# Substitutions in an antibody Fv against bis(5'-nucleosyl)-tetraphosphatase

The target is bis(5'-nucleosyl)-tetraphosphatase [asymmetrical] from Bilateria.

Target sequence: MAVRACGLIVFRLLANCVPPKDNIEYLLLQTSYGKHHWTPPKGHVDPGEDDLTTALRETQEEAGLTAEHLRVIDGFVQQLRYEVQGKPKEVLYWLAELRDPETELTLSDEHQDYRWARLEDACSLAQYKDMQDTLRAAHQYLETWKHKQ

Starting Fv, numbered sequentially along each chain: VH: EVQLQESGPSLVKPSQTLSLTCSVTGDSISSGLWSWIRKFPGNKLEYMGYINSRGGTHYHPSLKSRISITRDTSKNQYYLQLNSVTTEDTATYYCARLSKGYWGQGTSVTVSS VL: DIVLTQSPATLSVTPGDSVSLSCRASQSILKFLHWYQQKSHESPRLLIKYASTLESGIPSRFSGSGSGTDFTLSINSVETEDFGMYFCQQAFSATYTFGGGTKLEIK

The predicted pose of the binder on its target:
Amino acid sequence: MAVRACGLIVFRLLANCVPPKDNIEYLLLQTSYGKHHWTPPKGHVDPGEDDLTTALRETQEEAGLTAEHLRVIDGFVQQLRYEVQGKPKEVLYWLAELRDPETELTLSDEHQDYRWARLEDACSLAQYKDMQDTLRAAHQYLETWKHKQ
Amino acid sequence: EVQLQESGPSLVKPSQTLSLTCSVTGDSISSGLWSWIRKFPGNKLEYMGYINSRGGTHYHPSLKSRISITRDTSKNQYYLQLNSVTTEDTATYYCARLSKGYWGQGTSVTVSS
Amino acid sequence: DIVLTQSPATLSVTPGDSVSLSCRASQSILKFLHWYQQKSHESPRLLIKYASTLESGIPSRFSGSGSGTDFTLSINSVETEDFGMYFCQQAFSATYTFGGGTKLEIK
């Protein structure tokens, strides 16, 4: 059976956005184990837990960002499916704004570093095509979302 | 095994500064959130604030003008300093890593002239 | 501040009874509520995290439910070791707050 995880693509809006331009930064965390991959906050679904609660809980545990710090963006959920050592894995990503872009993060033992990165740098850090595609989908969604604000 | 232990004076005079130390073994204070909580007479718990993995702090707004939480990562210790205490600061003080359920045993502090 | 109101303040029961303790938040905190037990002269002990997730090492007679503003801690068949204080705590905001507590005492 697929290992199920849920994560949160956390973004912040930099000041000086008139008119719309490349003012969006994405949060990536570097694992302290294995090959030290860079991904948004994510983790396994606990028994009886819904997916969005999982995404928010893991973001709080891994990055120190409480649900109050965040604004979940309606209408965006992206599914990634791939294999790790022959076992199927599934990750669902929601999208959320960090309300105060200067909020400091607090990493758990599972992560050794973090970065706020603009889209192309975030994709470079993430390395894997499916994660890069997910970040680009989020970015495209946010460009539309910003105009509806 | 992770252990947290509070140390410091048990009696402090009004208007003085309360200074407490949390000594941590079995885990590193360089990761996670490290908190101070106090329990008043009558069993009311108050979250005082935390210090994070980068030395950043968050304080309860009611204490912000007189609280300081600091750390020394080389000693694996973090500290509470509470200025200008009054008898209303009499409490049992705990250090804690809340996300992992780790608490110190608590230290009783009385503020009295 | 997010105010957590616990009720009842005191609950007197006989071992073997099943009980429910209430925690109500002044605003929605989603499922970001934790439950603690504190016995006399001991430190608080985490029982339930995120409203319903049982902490490792905690007996299965404890369970939690709720979301939004109304939360319940249930103890199925109270044992003598369960008497003491119970506190809820919200983690929705970085300014964490605790409820006033419920004392579970022997009848």

All structures and binding changes here are computed predictions, and none has been checked by measurement.

## Aromatic positions in CDR-L2, CDR-H2 and CDR-L3

The predicted outcome of VL Y50->L for engagement of the target is a large loss. In the starting design, which is the first template, this CDR-L2 tyrosine lies against R57 on a target helix. With leucine, the Fv cannot be placed reliably. A flat aromatic ring suits the face of an arginine, and a branched aliphatic side chain is probably a poor replacement.

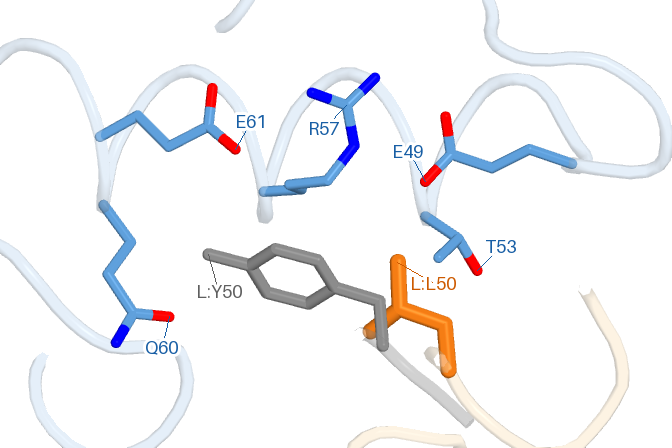
VL Y50->L near target T53, R57, Q60 and E61, with the old side chain gray, the new one orange and target residues blue. These views use one predicted model apiece and draw its polar contacts as dashes; a bond that most other predictions lack is treated as absent in the text.

Swap in VH H58->Y and the Fv ends up a much weaker predicted binder. The CDR-H2 histidine has no consistent contact with the target, yet the mutant has no dependable binding geometry. The contacts do not explain this loss.

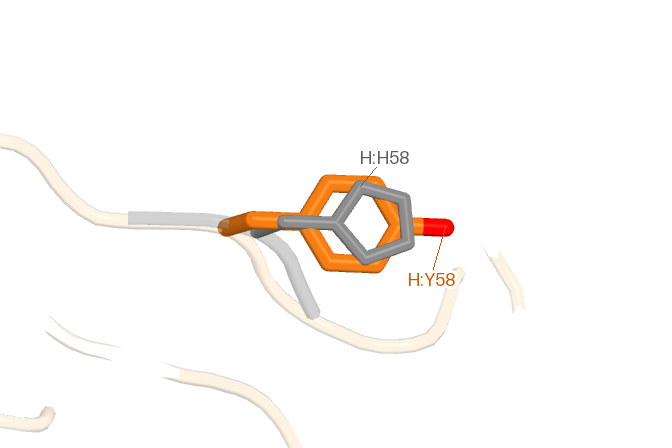
VH H58->Y laid onto the template's pose, with no target residue near enough to draw.

What VL F92->S does is sharply reduce predicted binding. In the template, this CDR-L3 phenylalanine rests against target A67 and E68, while its backbone hydrogen-bonds to target T66 and to the E68 backbone. The mutant gives no trustworthy complex. Serine could make the same backbone bonds, so the ring's packing, or its support of the loop, is the likelier thing missed.

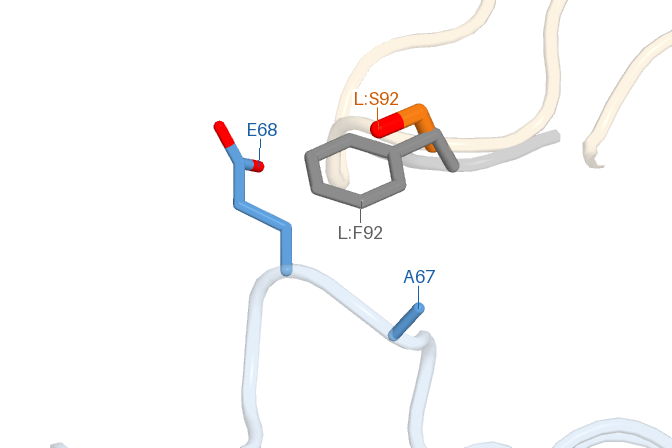
VL F92->S laid onto the template's pose, beside target A67 and E68.

## CDR-H1 and CDR-H2 along the target's E104–D109 loop

With VH N52->T, predicted binding to the target is enhanced. The CDR-H2 asparagine both touches target T106 and hydrogen-bonds to it, whereas threonine keeps only the packing. Losing a hydrogen bond does not account for a gain, so the cause remains open. This mutant becomes the template.

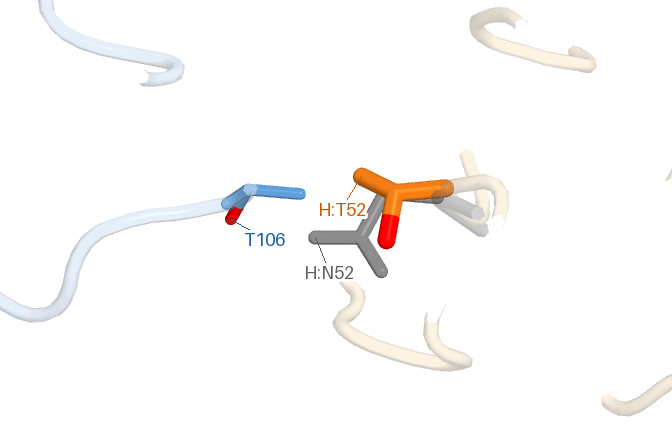
VH N52->T beside target T106, with the earlier Fv laid onto the new pose.

Following VH G32->N, the Fv is expected to bind about as strongly as before. The CDR-H1 glycine has no regular partner on the target. Asparagine sits against target S108 and forms a backbone-to-backbone hydrogen bond with target L107, but neighboring VH S31 loses its hydrogen bond to target D109. These changes may cancel, and the template keeps glycine.

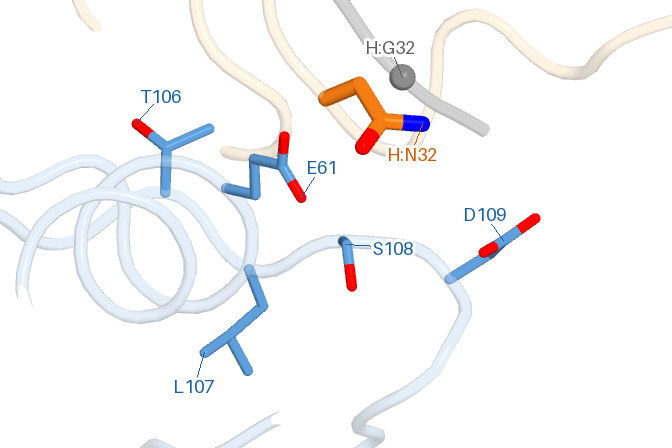
VH G32->N with target E61 and T106 through D109.

The outcome of VH I29->V, T52->N and R54->Y together is a predicted loss of binding. VH position 29 makes no lasting target contact with either side chain. VH N52 recovers its hydrogen bond to target T106, and VH Y54 leans on target L107, where arginine only grazed L107 and Q112. VL F32 also gains contact with target R57.

The added contacts therefore do not explain the result. Undoing the favorable threonine may contribute, but the three substitutions cannot be separated here, and none is kept.

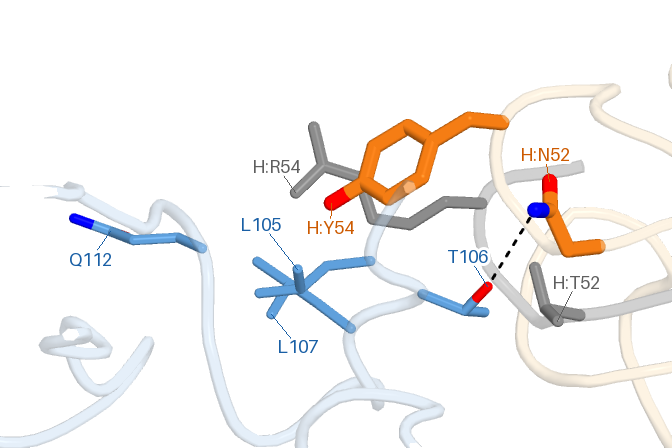
VH R54->Y and T52->N with target L105, T106, L107 and Q112.

Combining VH G32->N, T52->N and G56->L gives a predicted improvement in engagement of the target. VH N32 again meets target S108 and the L107 backbone, and the bond from VH S31 to target D109 is again lost. VH N52 keeps the packing on target T106 and adds hydrogen bonds to it and to the L105 backbone. VH L56 reaches target E104, which glycine did not. Elsewhere, VL F32 gains packing against target R57 and Q60, while VH D27 comes close to the like-charged target D109.

The two VH loops now follow a longer stretch of the target loop, whose exposed backbone offers hydrogen-bond partners. That coverage plausibly helps, although no single substitution can take the credit. All three enter the template, so VH position 52 is asparagine again.

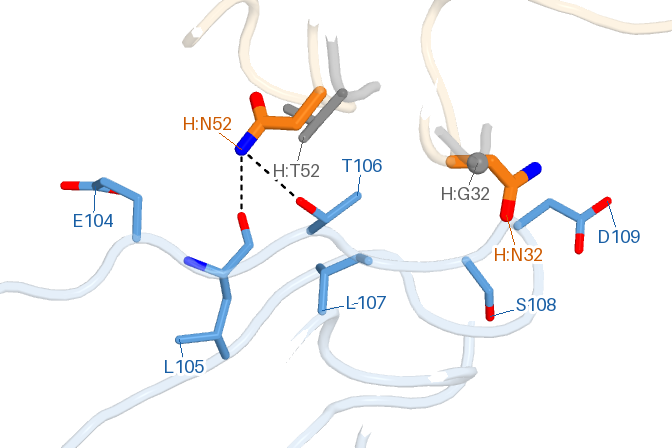
VH T52->N and G32->N along target E104 through D109, with the earlier Fv laid onto the new pose.

## CDR-L2 and CDR-L3 near target R57 and Q60

Swap in VL Y50->E and the Fv ends up a far weaker binder in the prediction. The tyrosine that lay against target R57 is gone, and the mutant's placement is uncertain. Glutamate could in principle pair with arginine, but target E49 and E61 are also nearby and may repel it. Since uncharged leucine also fares badly, loss of the tyrosine ring is the simpler explanation.

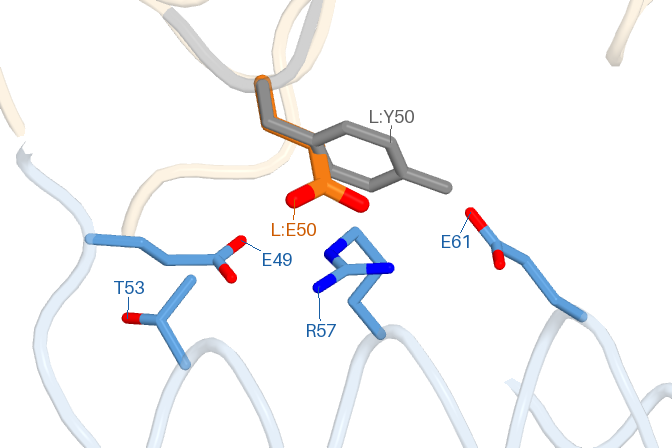
VL Y50->E laid onto the template's pose, near target E49, T53, R57 and E61.

What VL Y96->N does is reduce modelled binding. This CDR-L3 tyrosine only brushes target Q60. Asparagine hydrogen-bonds to target N16 instead, and the Fv shifts on the target. VH N32 and N52 lose their bonds to the backbone of target L107 and L105, respectively, and VL F32 leaves target Q60. The bulky tyrosine may help set the orientation of the Fv despite its slight direct contact, and it stays in the template.

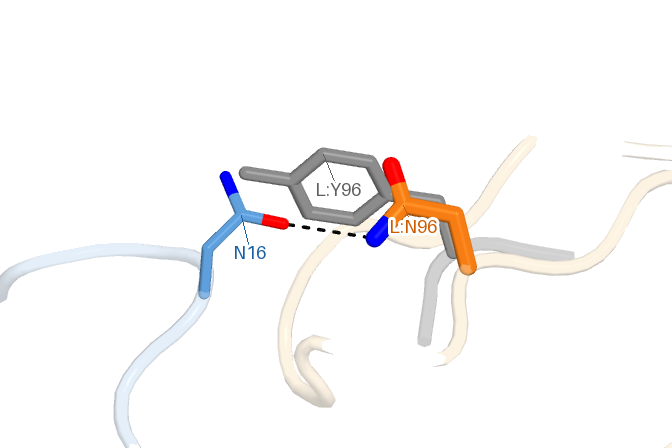
VL Y96->N beside target N16, with the earlier Fv laid onto the new pose.

## VH serines beside target L107 and S108

With VH S53->D, computed binding to the target is greatly enhanced. The CDR-H2 serine already hydrogen-bonds to the backbone of target L107. Aspartate retains such a bond and also fits against target T106 and L107, while adjacent VH R54 gains a hydrogen bond to the backbone of target L105.

A short carboxylate side chain is a good acceptor for a backbone NH and fills more space than serine. It may thus seat CDR-H2 more snugly against the loop. The substitution is carried forward.

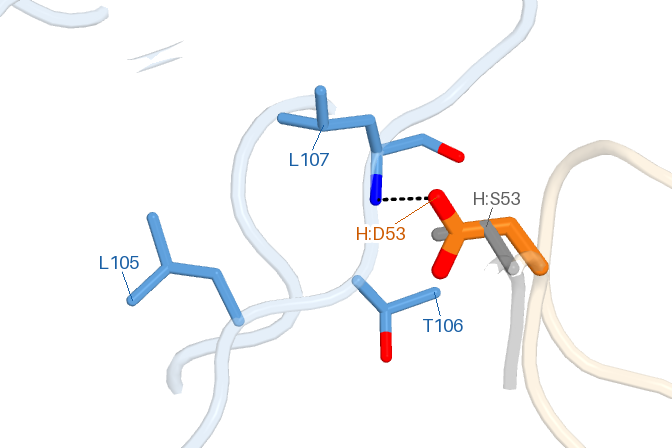
VH S53->D with target L105, T106 and L107.

Following VH S31->N, the Fv is predicted to bind about as strongly as the template. Serine and asparagine both rest against target S108 and D109, so this CDR-H1 position seems to accept either small polar residue. Serine stays.

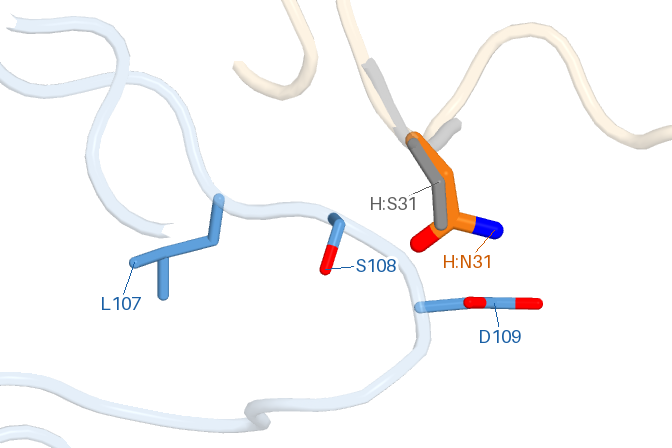
VH S31->N with target L107, S108 and D109.

## CDR-L1 against the target helices

The outcome of VL F32->P is a large predicted loss of binding. Phenylalanine spans target L56, R57 and Q60 on one helix and A67 on another, whereas proline only skims Q60 and A67. VL Y50 gains a hydrogen bond to target Q60, and VL T53 meets target D46, but these do not compensate. Proline is probably too short to cover this surface and may also constrain the loop.

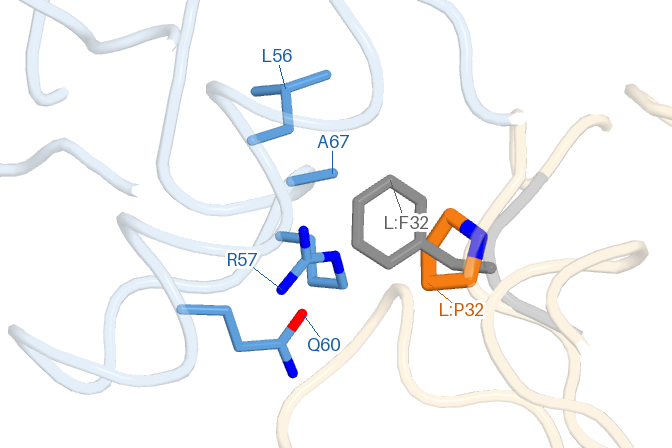
VL F32->P with target L56, R57, Q60 and A67.

For engagement of the target, the predicted outcome of VL F32->L is a loss. Of the phenylalanine's broad contact, leucine keeps just a faint touch on target A67. A new salt bridge from VL K31 to target D50 and a hydrogen bond from VL Y96 to target Q60 do not make up the difference. The loss is milder than with proline, but hydrophobicity alone seems insufficient without the ring's reach and flat shape.

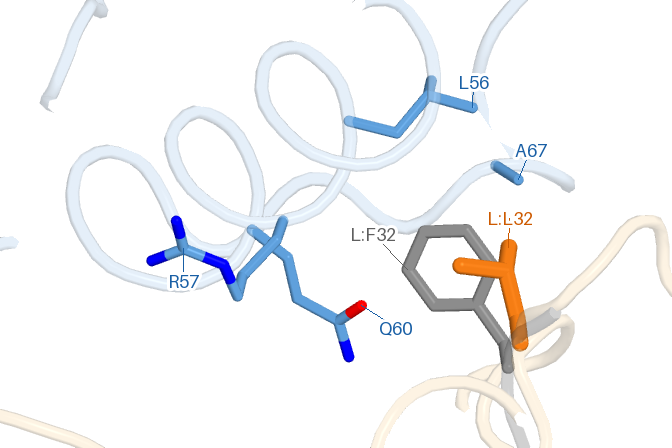
VL F32->L with target L56, R57, Q60 and A67.

## The VH and VL sides of the interface

Swap in VH N32->Q, VH L56->R and VL Y96->S and the Fv ends up a much weaker predicted binder. VH Q32 preserves the contacts with target L107 and S108. VH R56 hardly reaches target E104 despite its opposite charge, and VL S96 loses the light contact with target Q60. The Fv shifts, VH D53 loses its packing against target L107, and VH R54 loses a salt bridge to target E104.

Both mutants that replace VL Y96 shift the pose, which casts suspicion on that position. The other substitutions may share the blame, and none is kept.

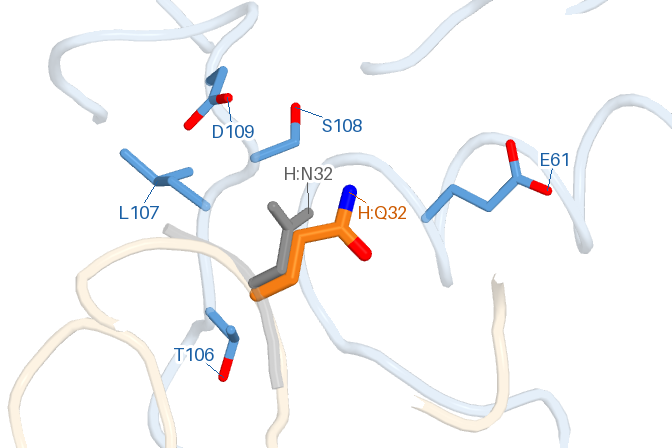
VH N32->Q with target E61 and T106 through D109.

What VL F32->M, Y50->H and F92->N do together is sharply reduce expected binding. They replace the side chains that cover target L56, R57, Q60, A67 and E68, and no reliable complex emerges. Their separate effects are unknown, but the result agrees with the single substitutions at each position.

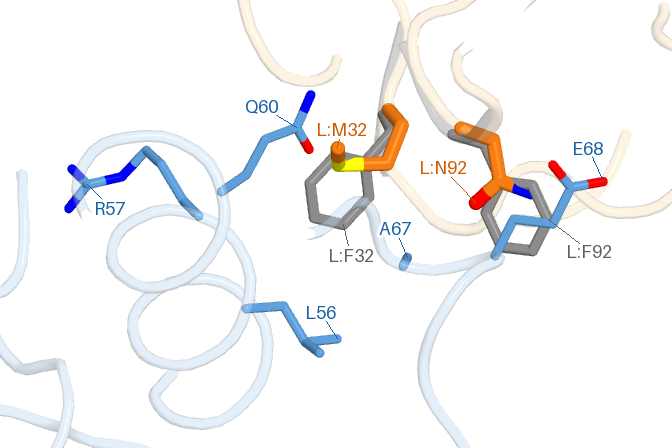
VL F32->M and F92->N laid onto the template's pose, near target L56, R57, Q60, A67 and E68.

## CDR-H2 at target E104 and L107

With VH L56->V, predicted binding is essentially unaffected. Valine lies against target E104 as leucine does, presumably along the nonpolar part of the glutamate. Either aliphatic side chain appears adequate, and the template keeps leucine.

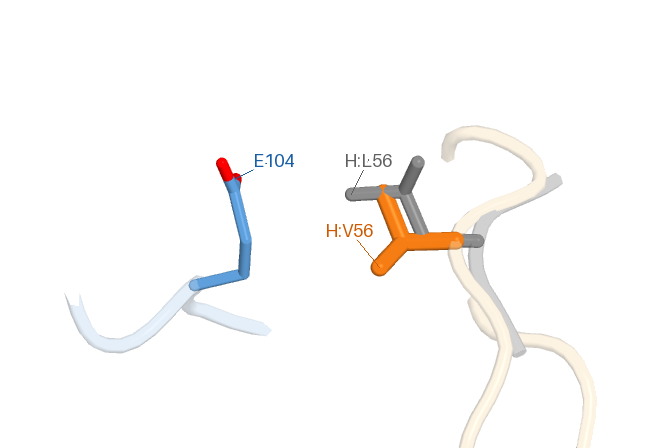
VH L56->V beside target E104.

Following VH D53->F, the Fv is predicted to bind much more weakly. Phenylalanine still touches target L107 but gives up the hydrogen bond to its backbone and the contact with target T106. VH R54 also loses its bond to the backbone of target L105. The ring cannot hydrogen-bond as serine and aspartate do, and its bulk may hold the loops apart. Aspartate stays.

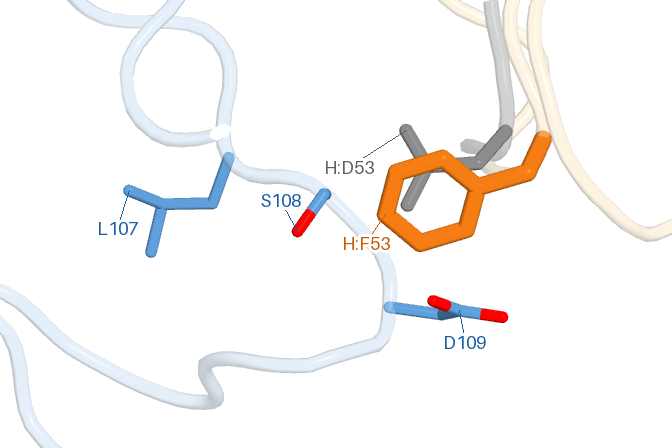
VH D53->F near target L107, S108 and D109, with the earlier Fv laid onto the new pose.

## The whole interface

The best design carries VH G32->N, S53->D and G56->L, with VL unchanged. It is predicted to bind far better than the starting Fv, and its interface is modelled with confidence.

Best design: VH: EVQLQESGPSLVKPSQTLSLTCSVTGDSISSNLWSWIRKFPGNKLEYMGYINDRGLTHYHPSLKSRISITRDTSKNQYYLQLNSVTTEDTATYYCARLSKGYWGQGTSVTVSS VL: DIVLTQSPATLSVTPGDSVSLSCRASQSILKFLHWYQQKSHESPRLLIKYASTLESGIPSRFSGSGSGTDFTLSINSVETEDFGMYFCQQAFSATYTFGGGTKLEIK

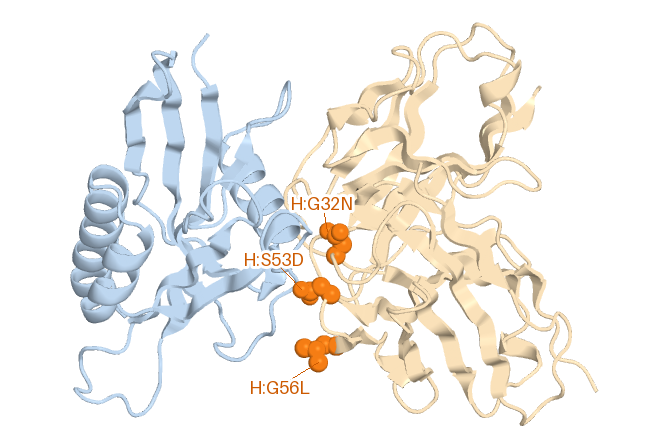
The whole complex, with the target pale blue, the Fv pale orange and the side chains of VH N32, D53 and L56 as orange spheres.

On the target's helices, the predictions favor aromatic side chains: VL F32 across L56, R57, Q60 and A67, VL Y50 against R57, and VL F92 against A67 and E68. They also favor keeping VL Y96 and VH H58, although these make little or no direct contact.

Along the target's E104–D109 loop, they favor compact polar residues and hydrogen bonds to the backbone. VH D53 at target L107 gives the clearest single gain. VH N32 and N52 are favored in combination with VH L56, where valine also serves. VH R54 completes this patch with a salt bridge to target E104 and hydrogen bonds to target Y114 and the L105 backbone.

The predictions argue against shrinking the VL aromatics, placing a bulky nonpolar ring at VH position 53, or assuming that an opposite charge will replace good packing. A new hydrogen bond or salt bridge is no assurance of better predicted binding when established contacts are lost along the way.